User: What surface of the Calx-beta domain-containing protein does this 64-residue minibinder cover?

Target: MIPQQLIDALKKVFAFSDDKLKVTNPDLSLSSNGNLKVVSIPEKSTEQVFTSKSIAANSSADFTVSNEYSAVIVTVKASYDASATAGVRVRWLYSPDNSNFDSVEDAESAGNYEDLTFSAGETRQRTVLIPIFKKYTKVQIVNLDGSASVTVDVWKTLLR

Starting binder: MTEEEFREIFRVLRKITRAMNDLENVDQDELEGHLRELKDFKKKSTDPVAALRLIFNVLFAEIN

In silico complex, binder last:
Amino acid sequence: MIPQQLIDALKKVFAFSDDKLKVTNPDLSLSSNGNLKVVSIPEKSTEQVFTSKSIAANSSADFTVSNEYSAVIVTVKASYDASATAGVRVRWLYSPDNSNFDSVEDAESAGNYEDLTFSAGETRQRTVLIPIFKKYTKVQIVNLDGSASVTVDVWKTLLR
Amino acid sequence: MTEEEFREIFRVLRKITRAMNDLENVDQDELEGHLRELKDFKKKSTDPVAALRLIFNVLFAEIN
């Protein structure tokens, strides 16, 4: 999914090669053997939350994640109708109690959304990184088109 | 790590996520610049181990 360019850049900037993985940064102390793999992600879980879900014009499909996770990565595969003129917005609303969520207006004013690349009549897949700052986060997959529906497959990857 | 440090790290991580979504012509120097900025935030962090763990947790999840 992520191109080799990111892997190469990581190796260069963080000295990812075996010869350059010698622990020269005490804060990293990644392992006594100098292997960055020791810092590897201790836990993640990936779940498909929507399978071939049709979202009507000006509507959304929502799901909520808890504060047990430091971030959620949301991948949306959207199949757009040829007549569509707008795409998908991934928007998120924070809540301390799973009942009182940010309003749409406040969330968007805070920049808590990502508009995904749109191509009429095509299938596009995009990934959104969502920070979990509050106990609960509602994620909304919003169809911005005024008339056409969109069909989505959506996965979430929860990080600890 | 402070909430402000957390926000700053995520701001840069979102730039990387956006760049990777467009796959066709990722500017390698720009990508490396984003990663160096993350490395600097980790170095300056009140909890550099937690910052590094967050950075790699996100980036490795995106690789896989």

Reply: It covers a largely hydrophobic surface of helix, strands and loops. Binder helix 1 lies across target Glu114, Thr127, Leu129 and Phe133. Helix 2 follows the target helix from Gln5 to Phe14, and helix 3 reaches target Phe14, Leu28 and Leu159. All structures and outcomes here are computed, and none is confirmed by experiment.

User: What does the swap Glu32Gln do to the binder?

Reply: Predicted binding is reduced, so the starting design stays. Glu32, in helix 2, rests against target Ala9, Lys12 and Val13 and forms a salt bridge with that lysine. Glutamine removes the charge, but the variant cannot be placed reliably, leaving the cause uncertain.

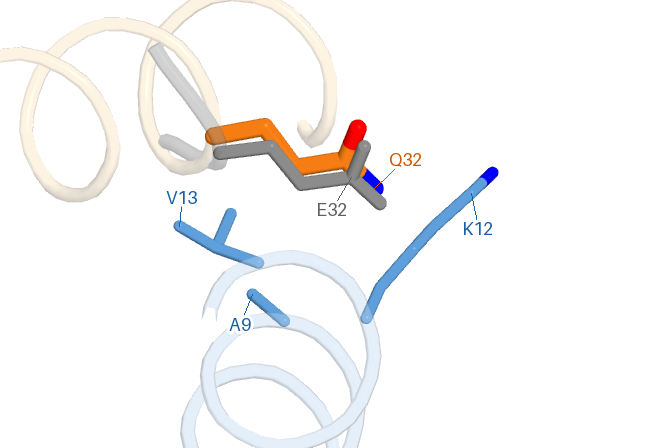
Glu32Gln is shown with the old side chain gray, the new one orange, and target Ala9, Lys12 and Val13 blue. The close-ups each come from a single predicted structure, whose polar contacts are dashed; the text follows the consensus of the predictions, so the two can differ.

User: And Glu32Leu?

Reply: Predicted binding is essentially unchanged, and Glu32 stays. Leucine still meets target Ala9 and Lys12 without the salt bridge, so lost charge alone seems not to explain the glutamine result. Hydrophobic packing may compensate here.

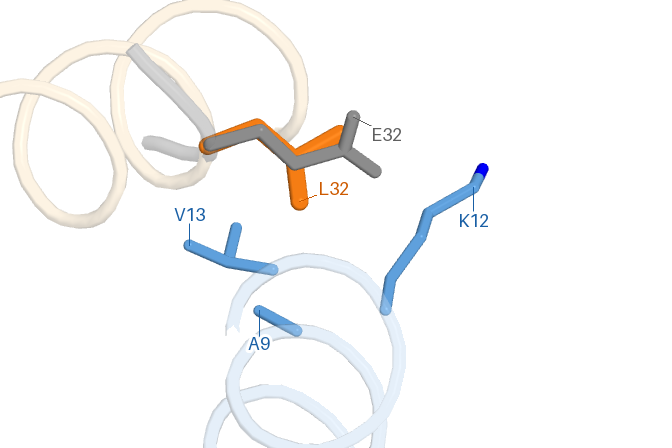
Glu32Leu is shown beside target Ala9, Lys12 and Val13.

User: What about Glu3Phe with Arg14Pro?

Reply: This step is predicted to destabilize the complex greatly and is dropped. In helix 1, Glu3 only grazes target Phe133, whereas Arg14 lies against target Trp92, hydrogen-bonds to the Tyr113 backbone and pairs with Glu114. Proline cannot replace those bonds and may distort the helix, but there is no dependable pose, and neither swap is isolated.

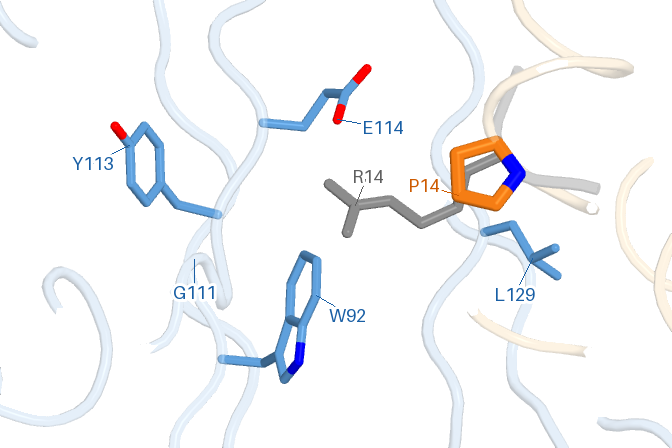
Arg14Pro, overlaid on the earlier design's pose, is shown near target Trp92, Tyr113 and Glu114.

User: How does Leu23Pro fare?

Reply: Predicted binding is improved, making this the best design so far. Leu23, in the loop after helix 1, has no consistent target contact, while the Pro23 backbone hydrogen-bonds to target Gln5. Proline's rigidity may hold the loop in a suitable shape, outweighing lost packing against target Ile2 and Ile7.

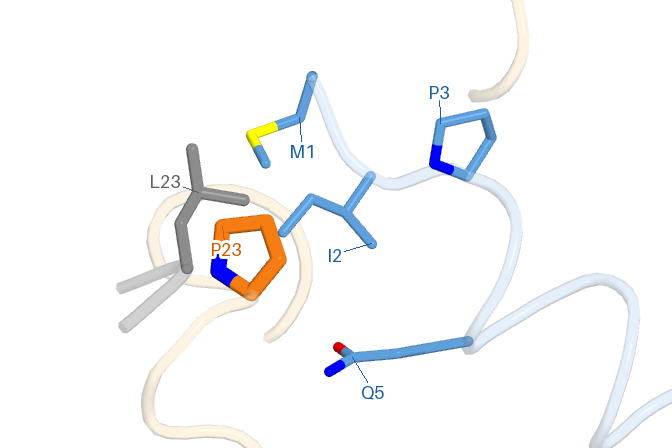
Leu23Pro is shown with target Met1, Ile2, Pro3 and Gln5.

User: With Pro23 carried forward, what do Arg14Val and Asn21Gln do?

Reply: Together they sharply reduce predicted binding, and neither is kept. Binder Arg14 contacts target Trp92, Gly111, Glu114 and Leu129, while Asn21, further along helix 1, hydrogen-bonds to target Arg126 and Thr127. Valine lacks arginine's reach and charge, and glutamine may overshoot, but the variant's placement is too uncertain to tell what matters.

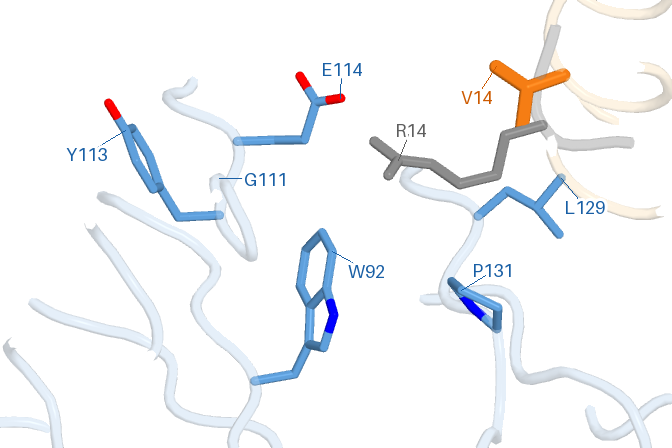
Arg14Val is shown near target Trp92, Gly111, Glu114 and Leu129.

User: What about Arg14Asn alone?

Reply: It is predicted to destabilize the complex, so Arg14 stays. Asparagine merely brushes target Leu129, giving up the Trp92 packing, Gly111 backbone bond and Glu114 salt bridge. New contacts elsewhere, including a salt bridge from binder Glu3 to target Lys134, do not compensate. This suggests the site suits a long, positive side chain.

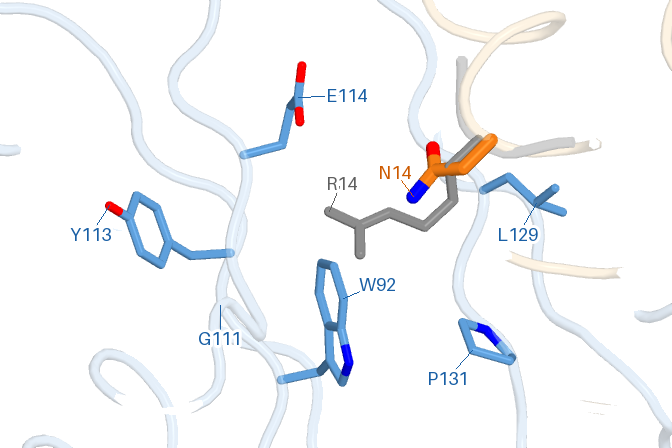
Arg14Asn is shown near target Trp92, Gly111, Glu114 and Leu129.

User: What happens with Phe6Arg?

Reply: Predicted binding is greatly improved, and Arg6 joins Pro23 in the best design so far. Phe6, in helix 1, simply leans on target Phe133. Arginine preserves that contact and adds hydrogen bonds to the backbone of target Ser70 and Ile132, while binder Glu3 also settles against Phe133. Arginine's long stem probably supplies the packing while its tip satisfies exposed carbonyl oxygens.

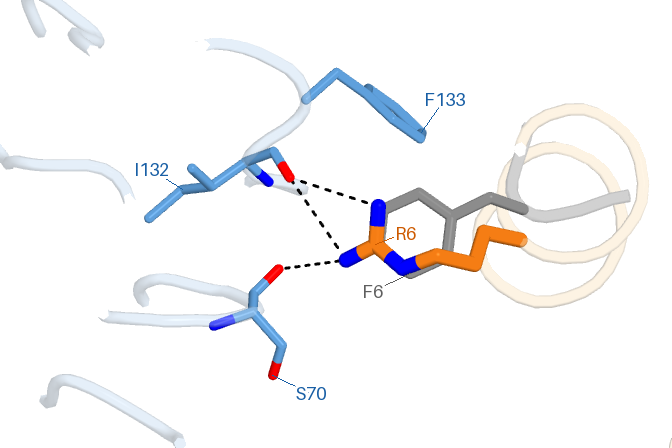
Phe6Arg is shown with target Ser70, Ile132 and Phe133.

User: And a step combining Asn57Met and Glu62Leu?

Reply: The pair is predicted to stabilize the complex, and both helix 3 swaps are carried forward. Asn57 skims target Leu159 and Arg160, whereas methionine packs against both. Position 62 stays peripheral, trading faint contacts with target Met1, Ile2 and Ile73 for faint ones with Pro3, Leu6, Ile73 and Thr127. Nonpolar side chains may suit this greasy region better, though neither swap can be credited alone.

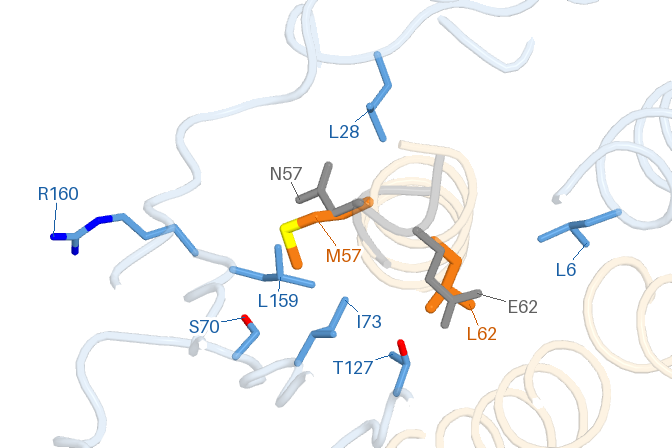
Asn57Met and Glu62Leu are shown with target Leu6, Ile73, Thr127, Leu159 and Arg160.

User: What does Arg6Tyr do to that design?

Reply: Predicted binding is reduced, so Arg6 remains. Tyrosine loses the backbone bonds to target Ser70 and Ile132 and scarcely reaches Phe133. Both aromatic residues tried here trail arginine, which suggests those bonds matter more than a ring.

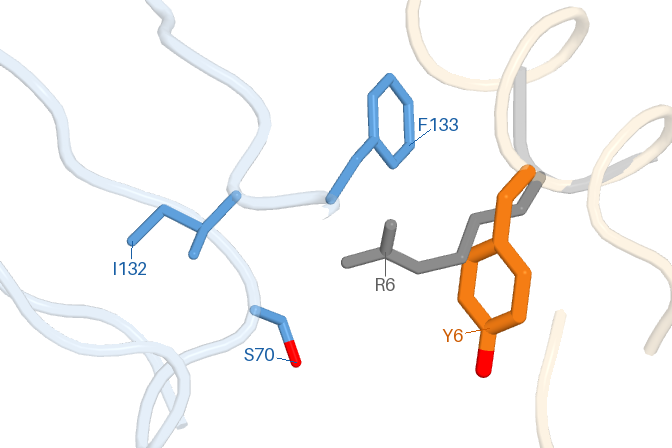
Arg6Tyr is shown with target Ser70, Ile132 and Phe133.

User: How about Lys39Tyr with Ile63His?

Reply: They leave predicted binding about the same and are not adopted. Lys39, in helix 2, hydrogen-bonds to the target Val13 backbone and touches Val13 and Phe14. Tyrosine keeps Phe14 and bonds to target Asp18 instead. In helix 3, Ile63 meets target Leu6, Ile7 and Leu10, while histidine shifts to Met1 and Ile2. Gains and losses may cancel.

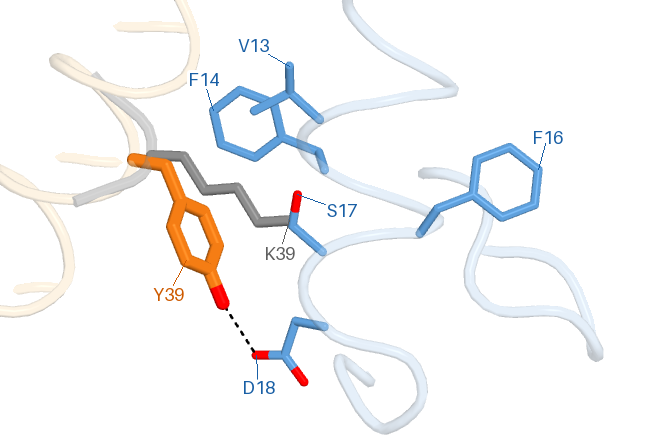
Lys39Tyr is shown beside target Val13, Phe14 and Asp18.

User: What does Leu35Ile do?

Reply: Predicted binding is effectively unchanged, so Leu35 stays. From helix 2, leucine spans target Leu6, Ala9, Leu10, Val13 and Phe14. Isoleucine loses Leu6 and Ala9 but apparently covers enough of this hydrophobic patch.

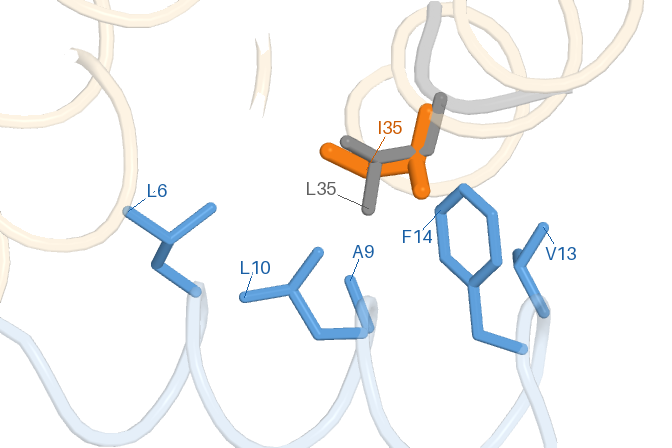
Leu35Ile is shown against target Leu6, Ala9, Leu10, Val13 and Phe14.

User: And Gln28Met together with Phe56Met?

Reply: The complex is predicted to be about as stable, and neither is kept. At position 28 in helix 2, methionine retains glutamine's packing against target Gln5 but loses its backbone bond. At position 56 in helix 3, it keeps target Phe14 and exchanges Leu21 and Leu30 for Leu10 and Leu28, plausibly a similar hydrophobic fit.

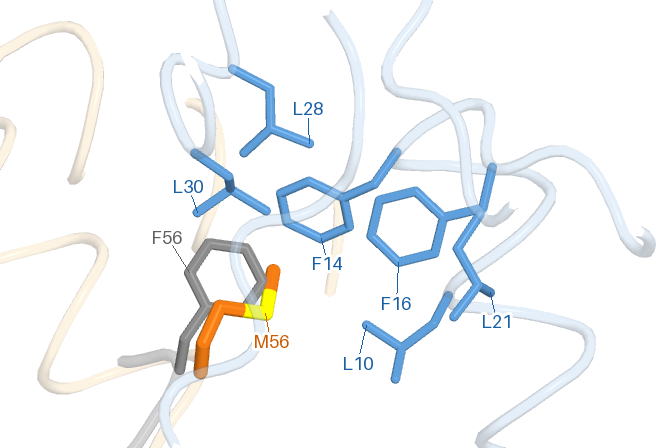
Phe56Met is shown among target Leu10, Phe14, Leu21, Leu28 and Leu30.

User: What about Lys39Leu?

Reply: This swap makes little difference to predicted binding, and Lys39 stays. Leucine holds on to target Phe14 but lets go of Val13, so lysine's backbone hydrogen bond appears dispensable.

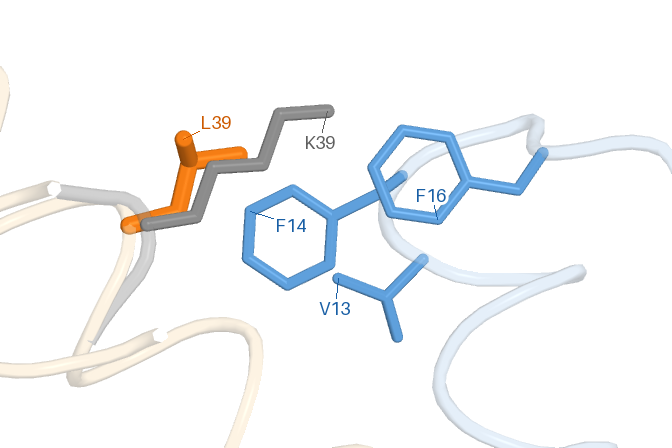
Lys39Leu is shown beside target Val13, Phe14 and Phe16.

User: How do Asn21Glu and Lys39Ala fare?

Reply: They are predicted to destabilize the complex and are dropped. Binder Asn21 bonds to the target Thr127 backbone, whereas glutamate turns to target Thr117 while staying against Arg126. Binder Thr17 also loses target Thr127 and Val128, and binder Pro23 loses its bond to target Gln5. Ala39 retains only target Phe14, as the tolerated leucine does. That points toward position 21, where glutamate lacks asparagine's hydrogen-bond donor, but this step cannot separate the swaps.

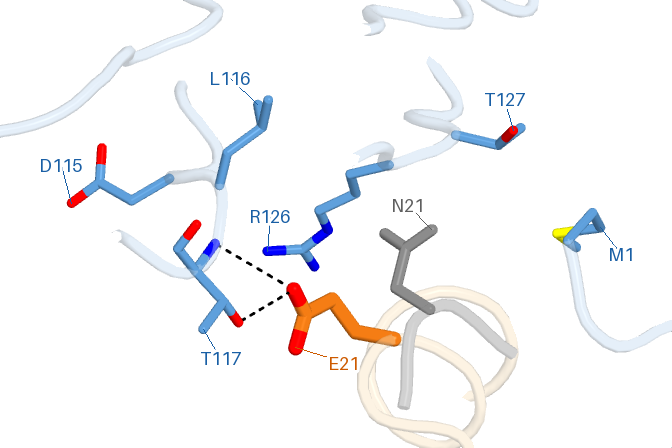
Asn21Glu is shown near target Thr117, Arg126 and Thr127.

User: What happens with Phe60Tyr?

Reply: Predicted binding holds roughly level, so Phe60 stays. This helix 3 ring moves from target Leu28 and Ile41 to Leu36, Val38 and Pro42, perhaps an equivalent nonpolar resting place. The bond from binder Pro23 to target Gln5 disappears too, so it may not fully explain proline's benefit.

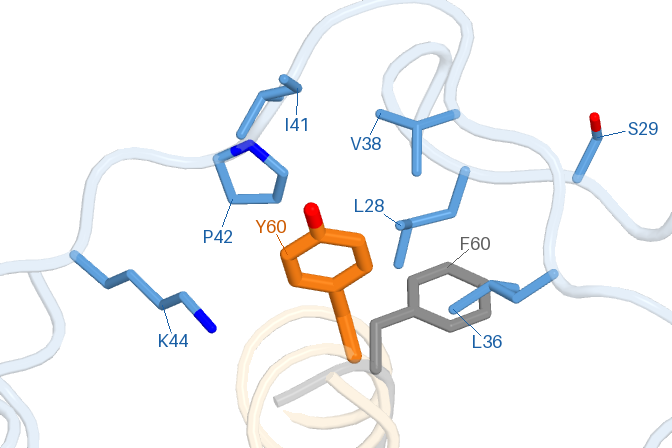
Phe60Tyr is shown among target Leu28, Leu36, Val38, Ile41 and Pro42.

User: And Phe56Met with Phe60Met?

Reply: Predicted binding is about unchanged, and both phenylalanines remain. Position 56 trades target Phe14, Leu21 and Leu30 for Leu10, Phe16 and Leu28, while position 60 trades target Leu28 and Ile41 for Leu21 and Val39. This patch seems to accept flexible hydrophobic side chains as readily as rings.

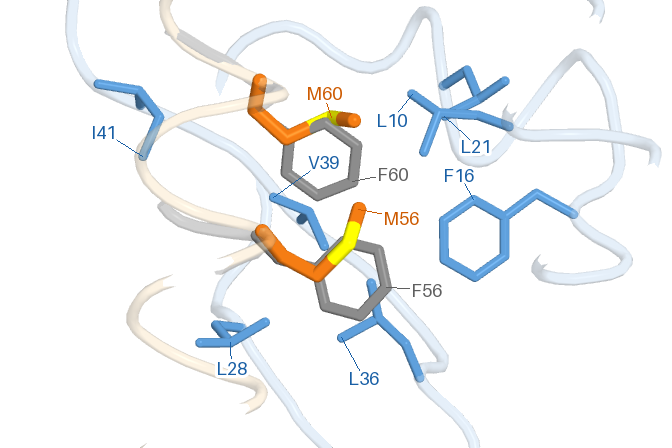
Phe56Met and Phe60Met are shown among target Leu10, Phe16, Leu21, Leu28, Val39 and Ile41.

User: Which design ranks highest overall?

Reply: The one carrying Phe6Arg, Leu23Pro, Asn57Met and Glu62Leu. Its predicted binding is greatly improved over the start, and its interface is modelled with confidence.

Final binder: MTEEERREIFRVLRKITRAMNDPENVDQDELEGHLRELKDFKKKSTDPVAALRLIFMVLFALIN

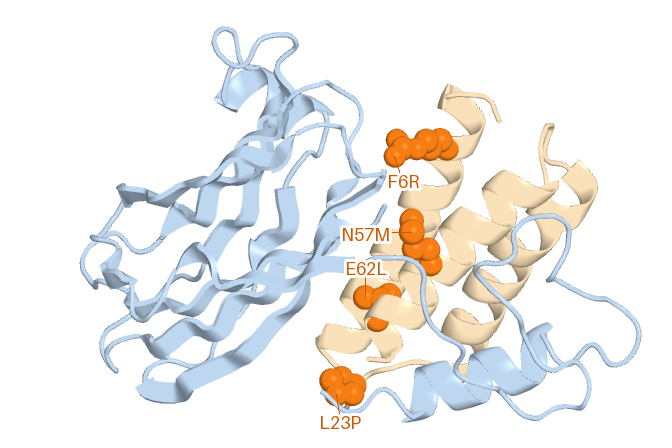
The whole final complex is shown with the target pale blue, the binder pale orange, and side chains that differ from the start as orange spheres.

User: What does this target want from a binder?

Reply: The predictions favor hydrophobic packing flanked by well-placed hydrogen-bond donors. On binder helix 1, they favor arginine at position 6, reaching the backbone of target Ser70 and Ile132, and at position 14, engaging target Trp92 and Glu114. Binder Asn21 looks worth keeping against target Thr127, though it is only ever changed alongside another residue. Proline is favored at loop position 23.

On helices 2 and 3, nonpolar side chains at binder positions 35, 56 and 60 cover the patch around target Leu10, Phe14 and Leu28, with some freedom of shape. Binder Met57 and Leu62 are favored as a pair, and positions 32 and 39 each tolerate leucine.

The predictions argue against aromatics at binder position 6, shorter neutral residues at 14, glutamine at 32, and Glu21 combined with Ala39.